The starting design is a nanobody of 116 residues, modelled against a response regulatory domain-containing protein from Spirochaetota. It sits on a largely helical patch of the target, using its framework as well as all three CDRs.

The target sequence: MTKSYLYRKILIIEDDEIFLKPLVKFLTTNQFQVNIANNALTGIDLQDNIKFDIIITDLRMEGMSGAEAITKISAKYPDSKIIVVSGFVKEDEEFKQIKNNTQVCAVYEKPVDFNELLDKIKESL

The starting nanobody: QVQLQESGGGLVQAGGSLRLSCAASGNIFSLDVMGWYRQAPGKEREFVAGIDDVGASYADSVKGRFTISRDNAKNTVYLQMNSLKPEDTAVYYCAAVDTEDWKTYWGQGTQVTVSS

Folding the sequences together gives this model.
Amino acid sequence: MTKSYLYRKILIIEDDEIFLKPLVKFLTTNQFQVNIANNALTGIDLQDNIKFDIIITDLRMEGMSGAEAITKISAKYPDSKIIVVSGFVKEDEEFKQIKNNTQVCAVYEKPVDFNELLDKIKESL
Amino acid sequence: QVQLQESGGGLVQAGGSLRLSCAASGNIFSLDVMGWYRQAPGKEREFVAGIDDVGASYADSVKGRFTISRDNAKNTVYLQMNSLKPEDTAVYYCAAVDTEDWKTYWGQGTQVTVSS
């Protein structure tokens, strides 16, 4: 039986409106509650009592490394699972550090199939 | 399936202008957002501008210099690029999302080179 996803909260940290806008529509249609932040700093400045089941985030963050951004996000939201979606994935030491974060459950390079992303979200809940 | 075709790229001196076009064709159901990414060699593909029926959005690096517009009757999006800088040098990709399948469709890219 398919699990109910009503009231499951997703944070999307993304400034790419071509990806962001249709993804919000798609996830909302699939019964998730979606919050948006256009950068990591805004995402970690949300009210302290807000909890997210899933955080979908870009690696490209305002003058900090992707690993730095993931560390800050995971510290703010220690119970969330993190899905990374990036315009370019290079398998280097920064990538290893990101993958070694126990909250990171997937890393995708854009473009990503929204149904594939949905399947990963459901798998992670 | 949706096909996207870019045109209008080329070589231009710093301070100059170019206008990119992107026409969508094929089995189009409903294009939600259309827009542009760019990618310089060895760098992440980055968002440049997008437009839907609500309005236009721009990356901070291009605000005030670039203008996106769309002709819905022709399924064509345009990017007017003014005050070009060498750091705008990249392959520019058109992208669109069709709400029938929720897939992002991409063009093959057009090179923009801005010389100092």
């Amino acid at each position: 039986m398919t699990k109910s996803y009503l009231y499951r909260k997703i944070l999307i940290i993304e400034d790419d409106e071509i990806f962001l806008k249709p993804l919000v529509k798609f996830l909302t249609t699939n019964q998730f509650q979606v919050n948006i932040a256009n950068n990591a700093l805004t995402g970690i400045d949300l009210q302290d009592n807000i909890k997210f089941d899933i955080i979908i985030t870009d690696l490209r963050m305002e003058g900090m490394s992707g690993a730095e951004a993931i560390t800050k996000i995971s510290a703010k939201y220690p119970d969330s699972k993190i899905i990374v979606v990036s315009g370019f994935v290079k398998e280097d030491e920064e990538f290893k550090q990101i993958k070694n974060n126990t909250q990171v459950c997937a890393v995708y390079e854009k473009p990503v199939d929204f149904n594939e992303l949905l399947d990963k979200i459901k798998e992670s809940l | 399936q949706v096909q996207l075709q870019e045109s209008g790229g080329g070589l231009v001196q710093a301070g100059g202008s170019l206008r990119l076009s992107c026409a969508a064709s094929g089995n189009i159901f409903s294009l939600d957002v259309m827009g542009w990414y760019r990618q310089a060699p060895g760098k992440e593909r980055e968002f440049v501008a997008g437009i839907d029926d609500v309005g236009a959005s721009y990356a901070d690096s291009v605000k005030g210099r670039f203008t996106i517009s769309r002709d819905n009757a022709k399924n064509t999006v345009y990017l007017q690029m003014n005050s070009l800088k060498p750091e705008d040098t990249a392959v520019y990709y058109c992208a669109a999302v069709d709400t029938e399948d929720w897939k992002t469709y991409w063009g093959q890219g057009t090179q923009v080179t801005v010389s100092s």

Numbering runs sequentially along each chain, not by an antibody scheme. The structures are computed rather than measured, as is every judgment of whether an edit strengthens, weakens or preserves binding.

On the framework side, the binder's Tyr37 hydrogen bonds to the target's Asp16 and lies against Ile18. Phe47 covers the target's Asp16, Glu17 and Ile18, and Glu44 reaches its Arg60 and Phe88. In CDR1, Asp32 forms a salt bridge with the target's Lys25, and Val33 rests on its Ile18 and Pro22. In CDR2, Asp52 pairs with the target's Lys21, and Ser57 meets its Glu17. CDR3 sets Val97 against the target's Pro22 and spreads Trp102 over Pro22, Lys25, Phe26 and Phe114. Each candidate is built on, and compared with, the best design so far, which I call the template.

D32Q, applied to the starting design, yields a far looser predicted binder. Asp32 both leans on the target's Lys25 and balances its charge, whereas with glutamine the nanobody finds no reliable pose. An amide can hydrogen bond but cannot form a salt bridge, so the edit probably gives up the ion pair with little in return.

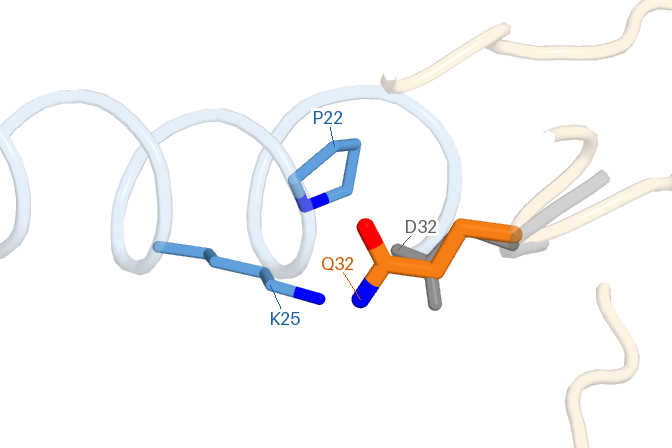
D32Q beside the target's Pro22 and Lys25, with the old side chain gray, the new one orange and target residues blue. Each close-up shows one of several predicted models, with close polar atoms joined by dashes; a bond that most other predictions lack is treated as absent in the text.

Against the template, the W102Y variant loses heavily on predicted affinity. The tryptophan in CDR3 spans the target's Pro22, Lys25, Phe26 and Phe114, and the tyrosine version cannot be placed with confidence. A single ring with a polar tip likely covers this mostly nonpolar surface less well than an indole.

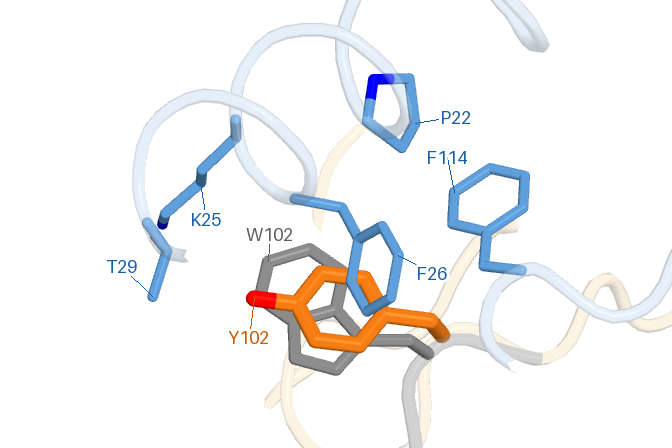
W102Y with the target's Pro22, Lys25, Phe26, Thr29 and Phe114.

The computed outcome of G35F is a large loss. Gly35, in CDR1, only grazes the target's Ile18, which might suggest a gap to fill, yet phenylalanine leaves the docking uncertain. I suspect that Ile18 needs the room left by the absent side chain.

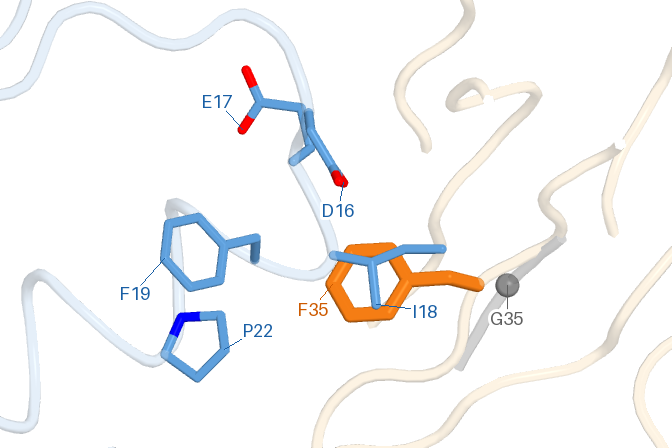
G35F laid onto the earlier design's pose, near the target's Asp16, Glu17, Ile18, Phe19 and Pro22.

For W102F, the predicted verdict is a steep drop. No trustworthy pose replaces the tryptophan's fit against the target's Pro22, Lys25, Phe26 and Phe114. Phenylalanine has no hydroxyl, so tyrosine's polar tip is unlikely to be the whole problem. The smaller ring is what the two share.

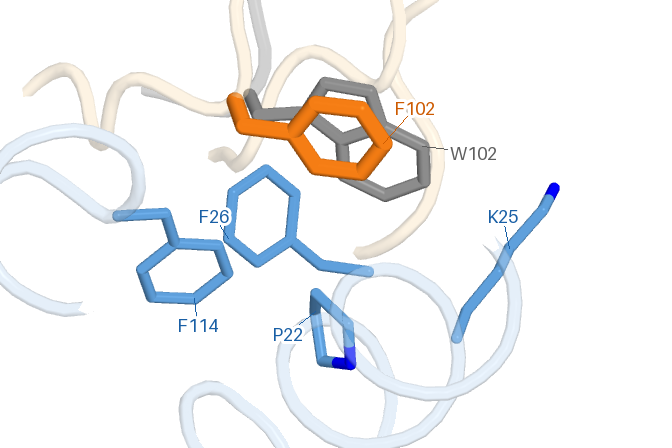
W102F with the target's Pro22, Lys25, Phe26 and Phe114.

The candidate carrying G35L and S57T is expected to perform far worse than the template. Gly35 skims the target's Ile18 and Ser57 lies against its Glu17, and with both enlarged there is no convincing complex. Crowding is plausible at either site, but this pair cannot tell us which is responsible.

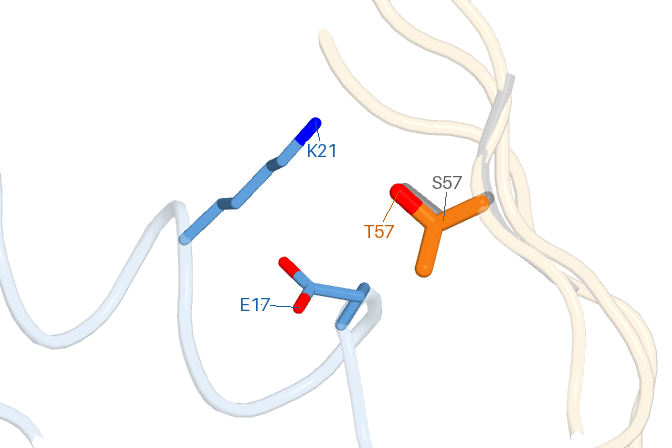
S57T laid onto the earlier design's pose, beside the target's Glu17 and Lys21.

E100S yields a tighter binder in the calculation and becomes the template. Neither glutamate nor serine at this CDR3 position keeps a steady contact with the target, so the contacts do not explain the gain. Removing a charge or altering the loop's preferred shape might matter, but that is conjecture.

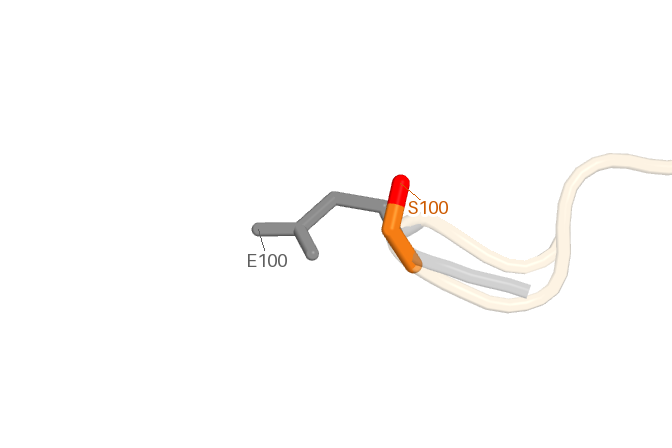
E100S, with no target residue close enough to be drawn.

Against this new template, S57L falls far behind on predicted affinity. The small, polar serine sits against the target's Glu17, while the leucine variant has no dependable placement. A bulky hydrocarbon is probably a poor neighbor for a carboxylate at such close range.

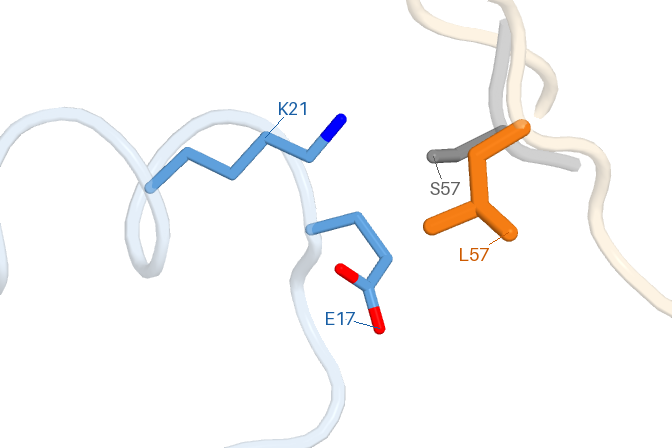
S57L beside the target's Glu17 and Lys21.

The modelled result of W102L is a severe loss of engagement. Where tryptophan bridges the target's Pro22, Lys25, Phe26 and Phe114, leucine supports no credible pose. Hydrophobic character alone appears insufficient, and the patch seems to call for a broad, flat side chain.

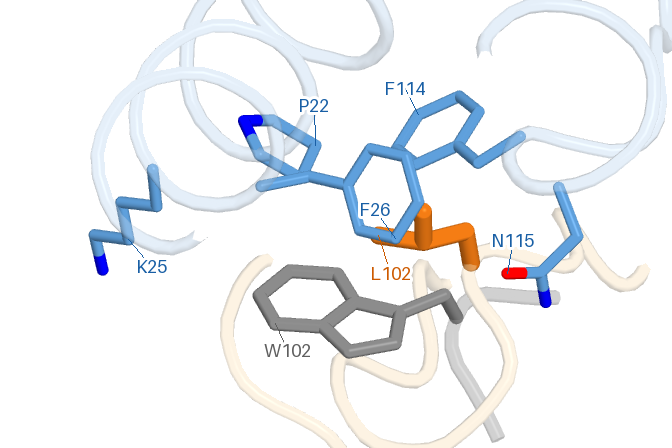
W102L laid onto the earlier design's pose, with the target's Pro22, Lys25, Phe26, Phe114 and Asn115.

Taking S57T by itself, the computed verdict is a large loss. Threonine keeps the hydroxyl and adds only a methyl group beside the target's Glu17, yet the binding mode becomes uncertain. Together with leucine, this suggests a tight limit on size. It also means that S57T could account for the earlier double edit's result, leaving the effect of G35L unknown.

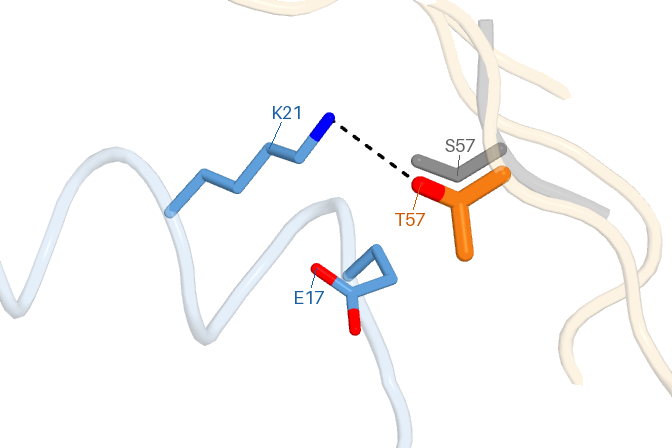
S57T beside the target's Glu17 and Lys21.

The V97I variant is predicted to perform much worse than the template. Val97 in CDR3 rests on the target's Pro22, and with isoleucine the nanobody no longer docks convincingly. The chemistry is nearly identical, so I infer that the fit is too snug for another carbon.

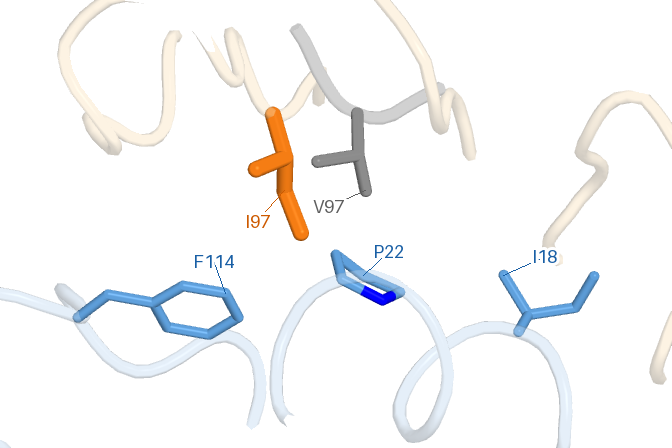
V97I with the target's Ile18, Pro22 and Phe114.

W102Y, now applied to the template carrying Ser100, gives a much weaker predicted binder. Giving up the indole's contacts with the target's Pro22, Lys25, Phe26 and Phe114 again leaves the pose unresolved. The nearby serine does not appear to relax the need for tryptophan.

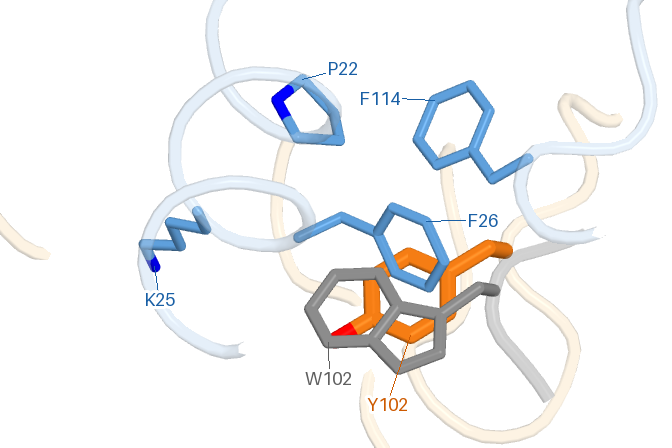
W102Y with the target's Pro22, Lys25, Phe26 and Phe114.

Against the template, D32F wins on predicted affinity and is carried forward alongside E100S. The salt bridge to the target's Lys25 goes, but the ring lies across Lys21, Pro22 and Lys25. Lysines have long hydrocarbon stems, and with the proline these two offer a nonpolar shelf. That would reconcile this result with D32Q: both edits remove the charge, but only phenylalanine brings a broad nonpolar face in exchange.

Other contacts shift too. The binder's Thr99 now meets the target's Lys25, and its Trp106 loses a contact that the previous template makes with the target's Pro111. The binder's Asp60 also comes near the target's Glu62, a presumably unfavorable meeting of like charges.

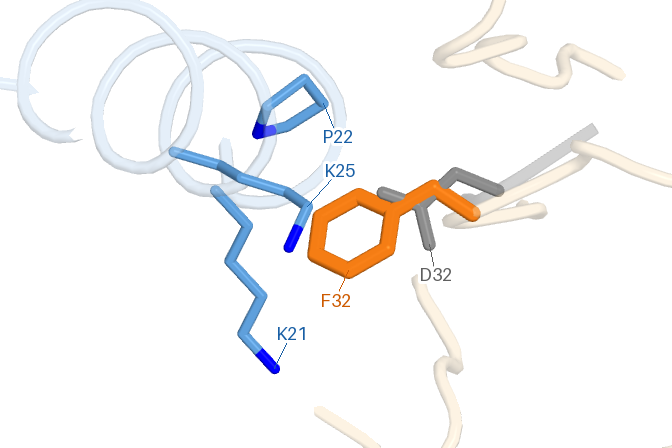
D32F with the target's Lys21, Pro22 and Lys25.

The predicted outcome of D52P is a loss, so Asp52 stays. Proline still touches the target's Lys21, and the binder's Trp106 regains the target's Pro111, but the salt bridge to Lys21 is gone. The charge seems to matter more than contact alone here, although proline may also constrain the CDR2 backbone.

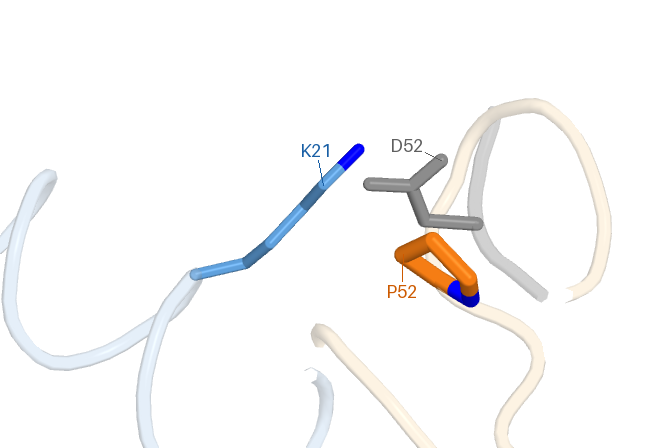
D52P beside the target's Lys21.

For G35I, the calculation returns a heavy loss. Glycine's faint contact with the target's Ile18 gives way to a complex with no well-defined arrangement. Branched and aromatic side chains have now each fared badly as single edits, which fits the idea that this space must stay open.

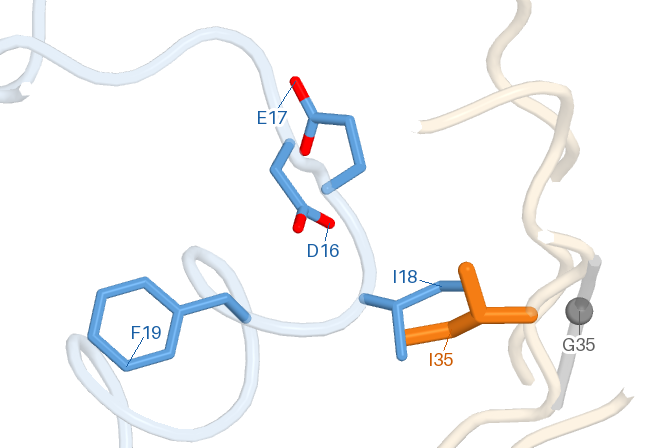
G35I laid onto the earlier design's pose, near the target's Asp16, Glu17, Ile18 and Phe19.

On the template that includes Phe32, V97I is expected to perform far worse than its parent. Valine's contact with the target's Pro22 is again exchanged for an uncertain pose. The same result in two backgrounds strengthens the case for a local size limit.

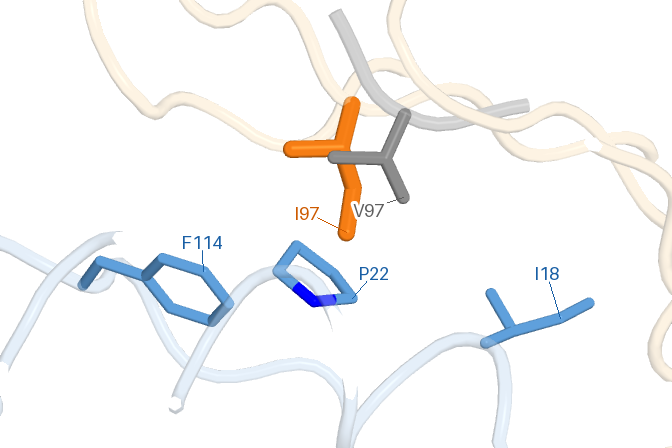
V97I with the target's Ile18, Pro22 and Phe114.

V33I and D52K together yield a far looser predicted binder. In the template, Val33 lies on the target's Ile18 and Pro22 while Asp52 pairs with its Lys21, and this candidate cannot be docked reliably. Turning that salt bridge into a meeting of two lysines is the natural suspect, though the edits are not separated here.

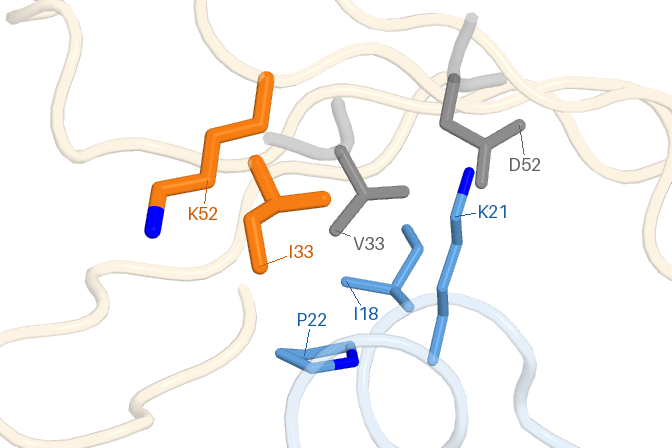
V33I and D52K with the target's Ile18, Lys21 and Pro22.

Against the template, the variant with V33I and A56P comes out ahead on predicted affinity, and both edits are kept. Ile33 retains valine's contacts with the target's Ile18 and Pro22 and extends to Lys21. Position 56 in CDR2 has no steady target contact as alanine or proline, though proline could stiffen the loop. The binder's Asp60 also no longer sits close to the target's Glu62. Neither edit can be given the credit alone, but isoleucine can evidently be accommodated, which casts further suspicion on D52K in the previous candidate.

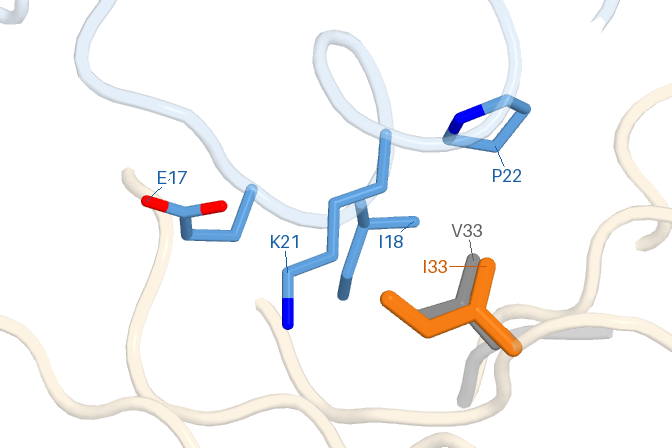
V33I with the target's Glu17, Ile18, Lys21 and Pro22.

That design is the best of the run. It carries D32F, V33I, A56P and E100S, has a confidently modelled interface, and is predicted to bind far better than the starting nanobody.

Its sequence: QVQLQESGGGLVQAGGSLRLSCAASGNIFSLFIMGWYRQAPGKEREFVAGIDDVGPSYADSVKGRFTISRDNAKNTVYLQMNSLKPEDTAVYYCAAVDTSDWKTYWGQGTQVTVSS

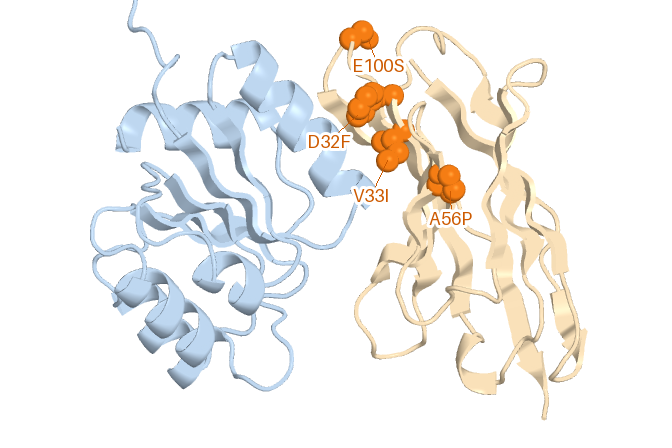
The whole final complex, with the target pale blue, the binder pale orange and the side chains that differ from the start as orange spheres.

For this target, the predictions favor nonpolar coverage of the helical face around Ile18, Pro22 and Phe26, including the stems of Lys21 and Lys25. On the binder, that means tryptophan at 102, reaching across to the target's Phe114, phenylalanine at 32, and valine at 97. Position 33 takes a branched aliphatic residue, with isoleucine favored in company with Pro56. An aspartate at 52 is preferred opposite the target's Lys21, while the salt bridge to Lys25 can be traded for aromatic packing. Serine is favored over glutamate at 100, for reasons the contacts do not reveal. The framework's Tyr37 and Phe47 hold the target's Asp16 to Ile18 stretch, and Glu44 meets its Phe88, though none of the three was varied.

The predictions argue against a smaller side chain at 102, glutamine at 32 and proline at 52, and probably against a positive charge facing the target's Lys21. They also disfavor added bulk at Gly35, Ser57 and Val97, where in the last two cases even one extra carbon is enough to unsettle the modelled complex.